Sequence changes in a minibinder against prefoldin subunit 1

The target was prefoldin subunit 1 from jawed vertebrates.

Target sequence: MRMRSFFGLVKMAAPVDLELKKAFSELQAKVIETQQKVKLADIQIDQLNRTKKHAHLTDTEIMTLAEETRMYEGIGRMFILHPKEVIHNQLLEKQKIAEDKIKELEQRKSYLERSVKEAEDNIREMLMARRAQ

Starting binder sequence: GPSPAGEREAERLARELVEAYRRGASPRTSERKMRRLERVMARRGFTPSQIHVLRVLLELERRALQ

Predicted structure:
Amino acid sequence: MRMRSFFGLVKMAAPVDLELKKAFSELQAKVIETQQKVKLADIQIDQLNRTKKHAHLTDTEIMTLAEETRMYEGIGRMFILHPKEVIHNQLLEKQKIAEDKIKELEQRKSYLERSVKEAEDNIREMLMARRAQ
Amino acid sequence: GPSPAGEREAERLARELVEAYRRGASPRTSERKMRRLERVMARRGFTPSQIHVLRVLLELERRALQ
């Protein structure tokens, strides 16, 4: 704890410090905005994970049924397997799209958190510069 | 300006607030302690700018502890 260091800075405060007030107000707004966007991204990621899991389970069920159908419908297999192969590829594509979107959302979250950190660091630099004067 | 006793009271309350942050105190509890600190500082002769600087420092400390 560096409480004596804090009060050293407090005692050196100028009577009016509009730059610090503006920077701190901007940080507070950015924190609120970031919290809201991160929460929304987390909800979207959860939805995409459920979509991905559902598509995978559906694909697994279809592949199991295709094996049973192959043994049962020899001549008709070509027409049945063609539709099932198309569905399989569509389900794989759906999973890939969801996975790519999740990666994008995780990157967006990381950027937002870094942006808050940079705003905090700017305020720390402002305070340290005032102490040196 | 604040007397040495006023400074000691403000410092004690600020230390209590930081300890509350470390314990994970609720936002309601933390804000109540912050407002008490601000009222005491004003009563003890700290300027609005001095109170604001301390508030900024304590908020940065809270965020570092998360």
């Amino acid at each position: 704890m560096r409480m004596r260091s804090f009060f050293g800075l407090v005692k050196m405060a100028a009577p009016v410090d509009l730059e610090l007030k503006k920077a701190f107000s901007e940080l507070q707004a950015k924190v609120i905005e970031t919290q809201q966007k991160v929460k929304l991204a987390d909800i979207q990621i959860d939805q995409l994970n459920r979509t991905k899991k559902h598509a995978h389970l559906t694909d697994t069920e279809i592949m199991t049924l295709a094996e049973e159908t192959r043994m049962y419908e020899g001549i008709g297999r070509m027409f049945i397997l063609h539709p099932k192969e198309v569905i399989h590829n569509q389900l794989l594509e759906k999973q890939k799209i969801a996975e790519d979107k999740i990666k994008e959302l995780e990157q967006r979250k990381s950027y937002l958190e870094r942006s808050v950190k940079e705003a905090e660091d700017n305020i720390r630099e402002m305070l340290m510069a005032r102490r040196a004067q | 300006g604040p007397s040495p006793a006023g400074e000691r009271e403000a410092e004690r309350l600020a230390r209590e607030l930081v300890e509350a942050y470390r314990r994970g105190a609720s936002p309601r509890t933390s804000e109540r302690k912050m407002r008490r600190l601000e009222r005491v500082m004003a009563r003890r002769g700290f300027t609005p700018s001095q109170i604001h600087v301390l508030r900024v420092l304590l908020e940065l400390e809270r965020r570092a502890l998360q």

All complexes were modeled, and the binding outcomes drawn from them were predictions rather than measurements.

R22V+R55I+R63H was strongly disfavored by the calculation relative to the starting binder, which served as the reference. In binder helix 3, R63 had lain against target V31 and formed a salt bridge with target E120, which a shorter, mostly neutral histidine would probably lose. Binder R55 had only grazed target F24, and R22 had no consistent partner. The mutant could not be placed reliably on the target.

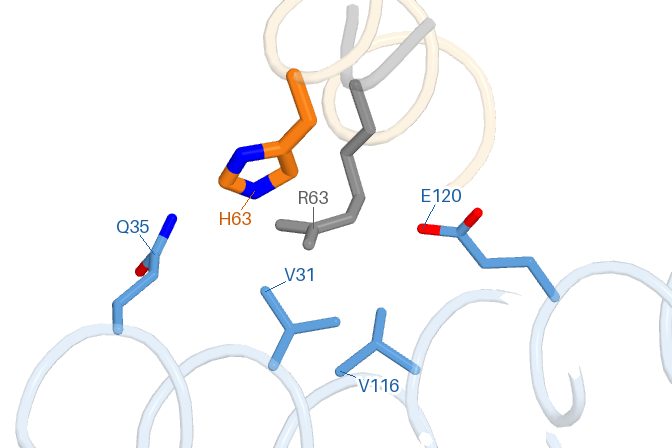
R63H, with the old side chain in gray, the new one in orange, and target V31, Q35, V116 and E120 in blue. Dashes in these pictures mark polar contacts in a single prediction; some don't hold up in repeat predictions, and the text doesn't count them.

A10I+S49A+L57Y gave a large predicted loss, with no dependable binding mode. Binder A10, in helix 1, had touched target F7, and L57, in helix 3, had nestled against target F6, L9 and L127, so larger residues may have crowded either site. S49A also removed the hydroxyl of a serine that had hydrogen-bonded to the target backbone at A14 and P15.

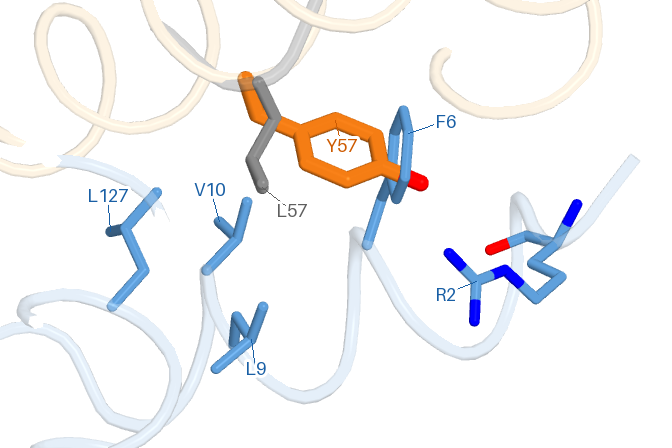
L57Y, overlaid on the reference pose, near target F6, L9 and L127.

R22L+V56T+E59I was predicted to bind much more weakly. Binder V56 and E59, both in helix 3, had rested on target F24. Threonine may have put an unsuitable hydroxyl beside that ring, although the mutant's placement was too uncertain to show this.

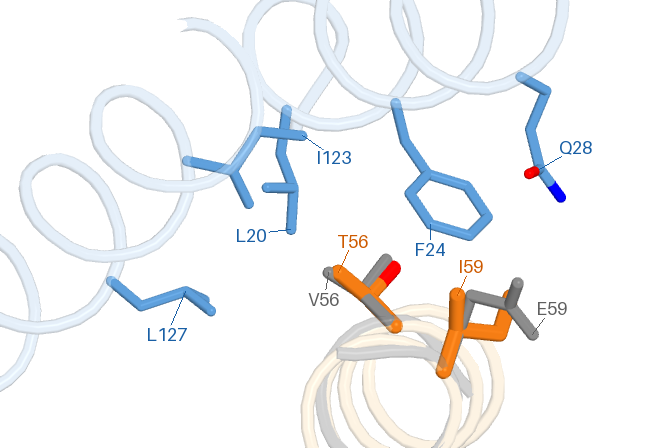
V56T and E59I, overlaid on the reference pose, near target L20, F24 and Q28.

E7A+F46Y+R63K was predicted to be highly damaging, and its interface was unresolved. Alanine could not keep the salt bridge from binder E7 to target K11, and tyrosine added a polar group to loop residue F46, which had covered target F7 and V10. Lysine preserved the charge facing target E120, but with less reach than arginine. Any of these could have contributed.

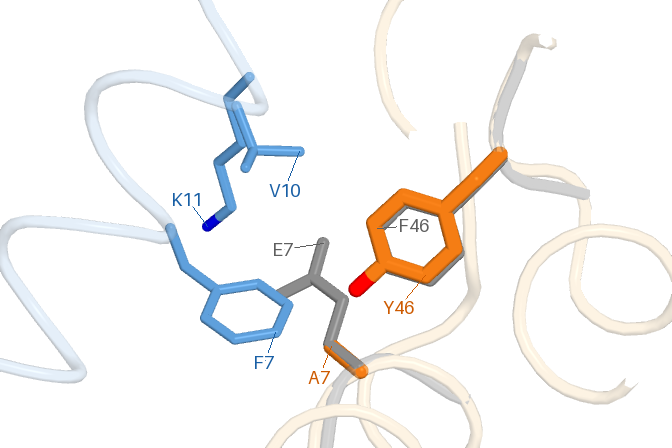
F46Y and E7A, overlaid on the reference pose, near target F7, V10 and K11.

The calculation strongly disfavored V53A+L57W+E59K and found no credible arrangement for it. The changes shrank binder V53, which had met target V10 and A13, enlarged L57 beside target F6, L9 and L127, and reversed a charge near target F24. As with tyrosine, a ring at position 57 may have fitted poorly in a space suited to leucine.

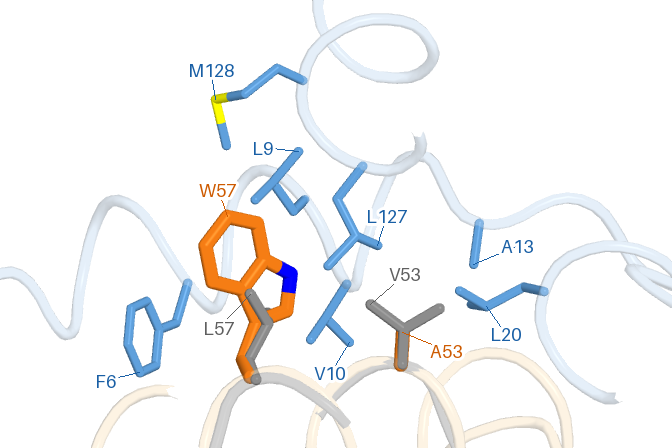
L57W and V53A, overlaid on the reference pose, near target F6, L9, V10, A13 and L127.

V18W+F46E+E61Y produced a predicted loss, and the binder adopted a different pose. Binder E46 made no lasting contact, suggesting that a carboxylate could not replace the ring against target F7 and V10. Binder positions 18 and 61, formerly near target M3 and F6, now faced another surface: W18 met target P83, V86 and I87, and Y61 met target I62, P83, K84 and I87.

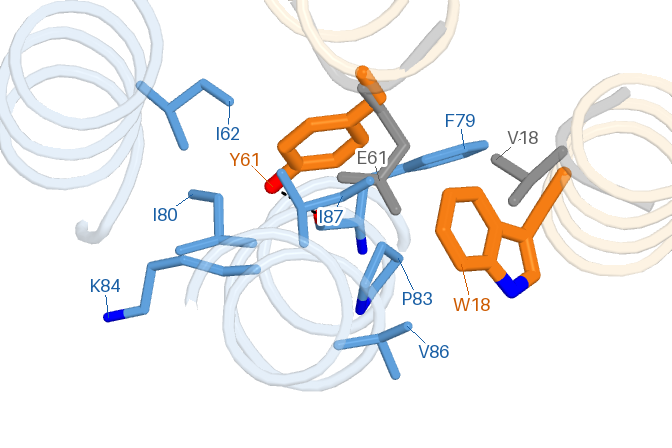
E61Y and V18W, with the reference binder overlaid on the new pose, near target I62, P83, K84, V86 and I87.

E7Y+R15G+R22K was predicted to bind more weakly, and its position on the target was uncertain. All three changes lay in binder helix 1. Tyrosine removed the charge paired with target K11, while glycine removed the side chain that had leaned on target M3 and may also have loosened the helix.

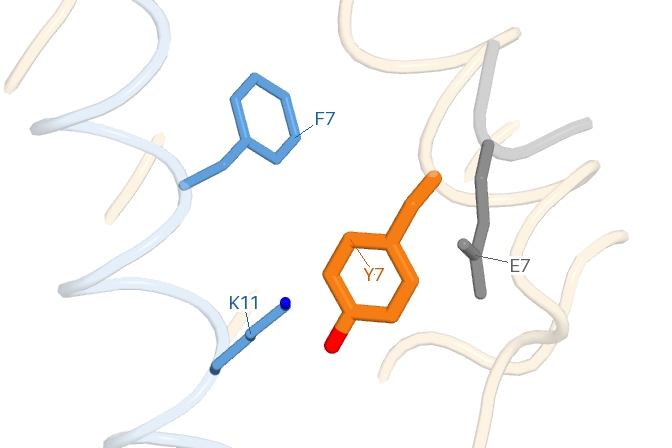
E7Y beside target F7 and K11.

For F46V+L60M+A64G, the predicted loss was large and no trustworthy complex emerged. Valine offered less surface than binder F46 to target F7 and V10, and a more flexible methionine replaced L60 against target E120. Binder A64 had only brushed target R124, but glycine there could have frayed the end of helix 3.

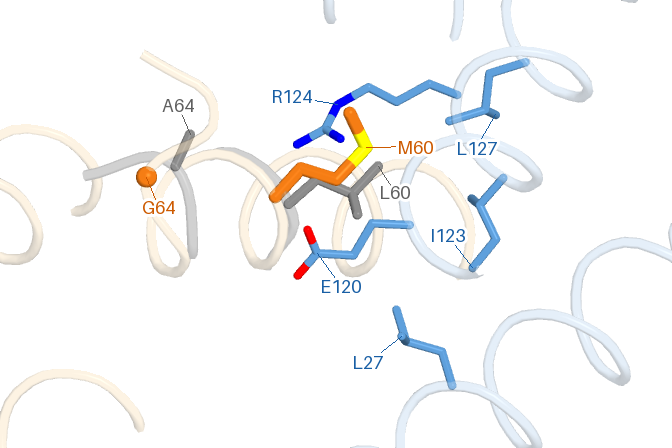
L60M and A64G, overlaid on the reference pose, near target E120, I123 and R124.

R15M+Q50M+H52V was strongly disfavored by the calculation. Binder R15 and Q50 had contacted target M3 and V10, respectively, while H52 had spanned target L20, K21 and F24. Valine may have been too short to cover that patch, but the model was not reliable enough to tell.

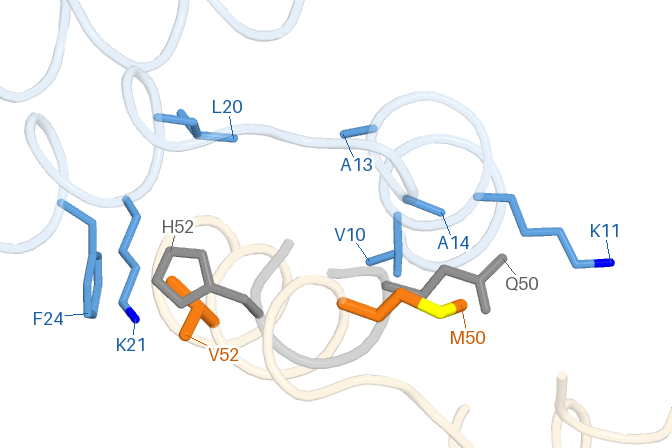
H52V and Q50M near target V10, L20, K21 and F24.

E11D+R22M+V56K was predicted to be very damaging, with no settled pose. Aspartate shortened binder E11, which had lain along target M3 and F7. Lysine brought a charge to the nonpolar contact between binder V56 and target F24, where shedding its water would probably have been costly.

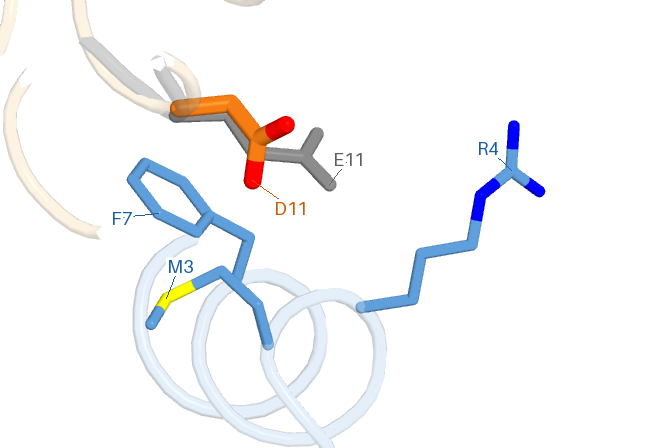
E11D, overlaid on the reference pose, near target M3, R4 and F7.

A large predicted loss followed F46L+L58T+R63Y, whose contacts could not be assigned. The changes removed the ring facing target F7 and V10, made binder position 58 smaller and more polar beside target F6, and took away the charge paired with target E120. Both nonpolar burial and charge pairing may have suffered.

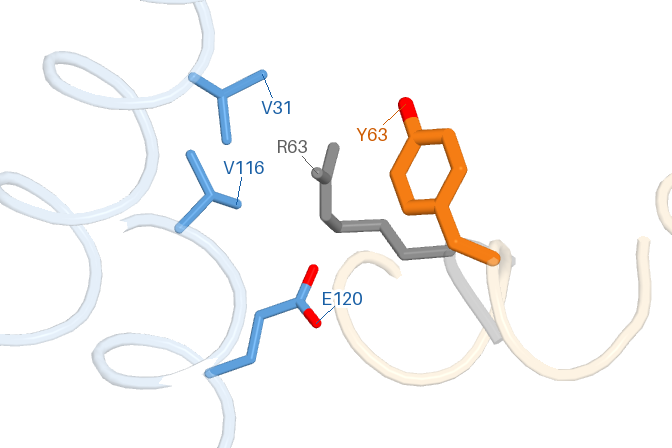
R63Y, overlaid on the reference pose, near target V31, V116 and E120.

A14S+S49N+E61D was predicted to bind far more weakly. Binder A14 had sat against target M3 and F7, a nonpolar setting likely to suit serine poorly. The other changes altered the hydrogen-bonding group of binder S49 near target P15 and shortened binder E61 beside target F6. The poorly defined complex did not distinguish among these causes.

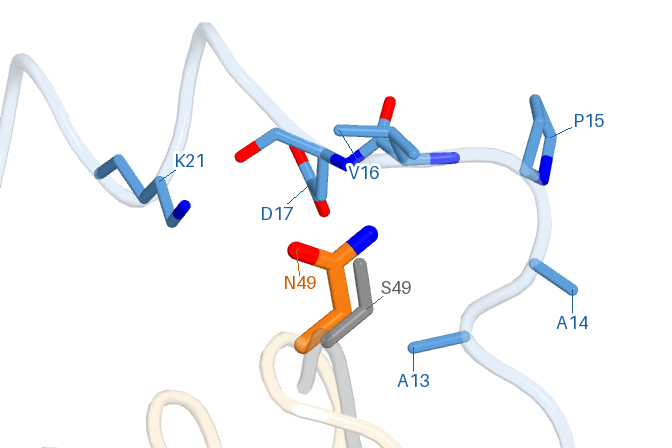
S49N near target A14, P15, V16 and D17.

F46L+L60R+R63V was heavily disfavored by the calculation and lacked a convincing pose. Binder F46 again lost its ring, and valine abolished the salt bridge from R63 to target E120. An arginine at binder position 60, which had also touched E120, apparently could not compensate. The starting binder remained the reference.

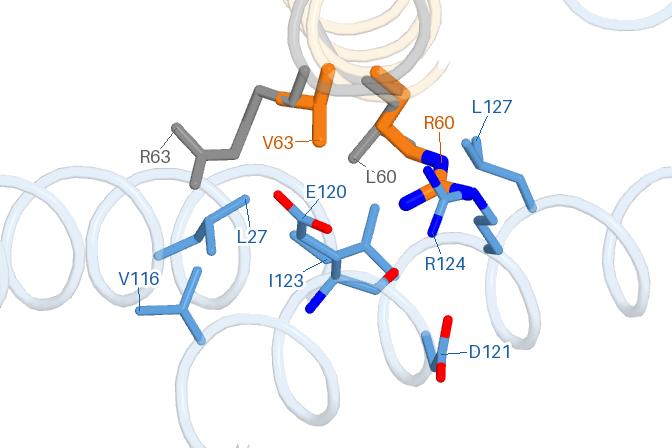
L60R and R63V, overlaid on the reference pose, near target V116, E120 and R124.

S49D+H52F+V56I gave a large predicted gain and became the reference. Binder D49 lay against target P15 and V16 and hydrogen-bonded to the backbone of V16 instead of A14 and P15. Binder F52 kept target K21 and F24 and exchanged L20 for V16, while the longer I56 reached target L20 as well as F24. A carboxylate can accept a hydrogen bond from a backbone amide, and the more hydrophobic pair probably covered the adjacent surface better, but no single change could be credited.

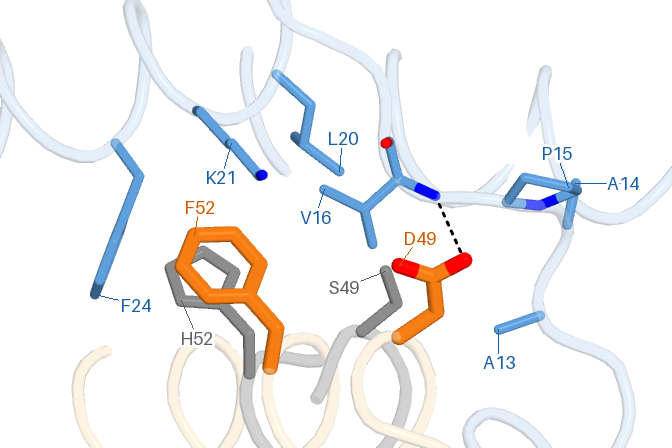
S49D and H52F near target P15, V16, L20, K21 and F24.

Against this reference, R15V+F52L+Q66A was predicted to bind more weakly. Binder V15 still touched target M3, L52 retained target V16, K21 and F24, and the terminal residue lost only a glancing contact with target Q35. These nearly unchanged contacts did not explain the loss, although leucine may have covered the patch less fully than phenylalanine.

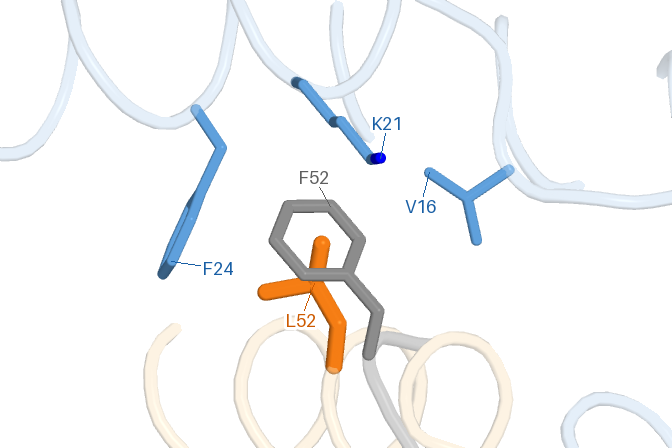
F52L beside target V16, K21 and F24.

E11M+K33R+E59T was favored by the calculation and was carried forward as the reference. Binder M11 kept target M3 and F7 and added R4, plausibly because an uncharged, flexible chain suited this largely nonpolar patch. Binder T59 remained on target F24, and R33, in helix 2, had no regular contact. Elsewhere, binder R55 settled onto target F24, while L54 left target F6. The contributions of the three changes were not separated.

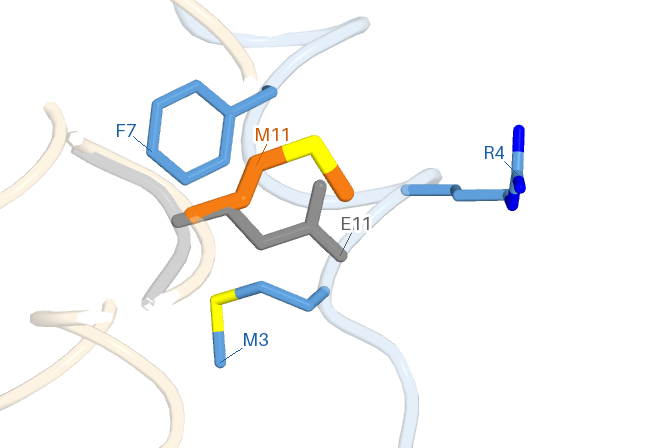
E11M beside target M3, R4 and F7.

E7W+M11L+L54H was predicted to be damaging. Binder W7 touched target K11 without the salt bridge, L11 kept only target F7, and H54 kept only target V10. Binder A10 and F46 also parted from target F7, and binder A14 from target M3, although R63 gained target V116. Together these shifts suggested a looser fit along the target's N-terminal helix.

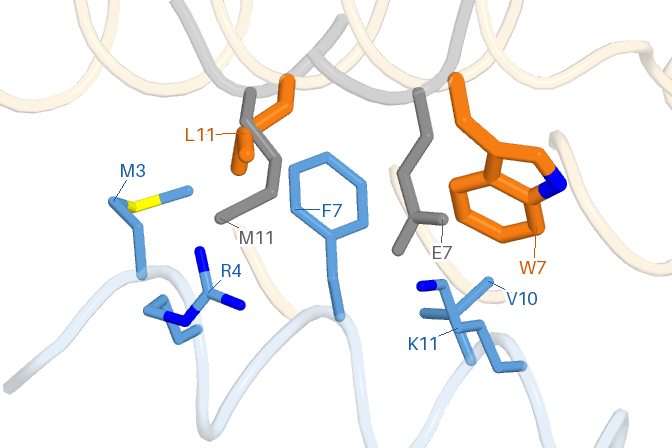
M11L and E7W near target M3, R4, F7 and K11.

R33K+I56V+L57A resulted in a predicted loss. Binder V56 retained target F24 but no longer reached L20 or L127, and A57 retained target F6 without L9 or L127. Position 33 stayed outside the interface. Binder F52 picked up target L20, V53 traded target L127 for L9, and E61 lost a salt bridge with target R2. The smaller side chains probably left the hydrophobic center underfilled.

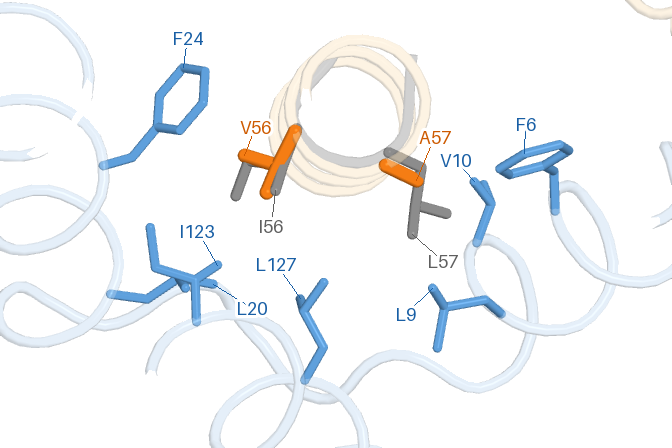
I56V and L57A near target F6, L9, L20, F24 and L127.

The best design overall carried E11M+K33R+S49D+H52F+V56I+E59T. Its interface was modeled with confidence, and it was predicted to bind much more tightly than the starting binder.

Final binder sequence: GPSPAGEREAMRLARELVEAYRRGASPRTSERRMRRLERVMARRGFTPDQIFVLRILLTLERRALQ

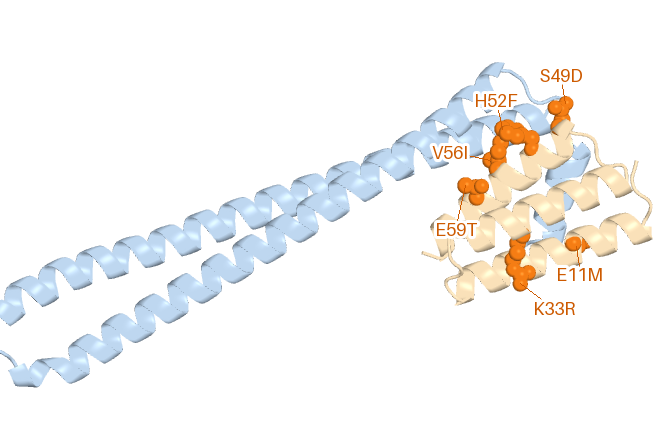
The final complex, with the target in pale blue, the binder in pale orange and the side chains that differ from the start as orange spheres.

The predictions favored a hydrophobic face on binder helix 3, with an aromatic F52 over target V16, K21 and F24, and aliphatic V53, L54, I56 and L57 against target F6, F7, L9, V10, L20, F24 and L127. Around target M3 and F7, the preferred binder had small A10 and A14, a long nonpolar M11 and the ring of F46. Polar anchors bordered this core: binder D49 at the backbone of target V16, and binder E7, E61 and R63 paired with target K11, R2 and E120, respectively.

The calculation disfavored mutants that replaced binder L57 with a ring or alanine, made position 56 smaller or polar, put an aliphatic residue at 52, or substituted E7, F46 or R63. Because every mutant combined several changes, these preferences at individual positions remained inferences.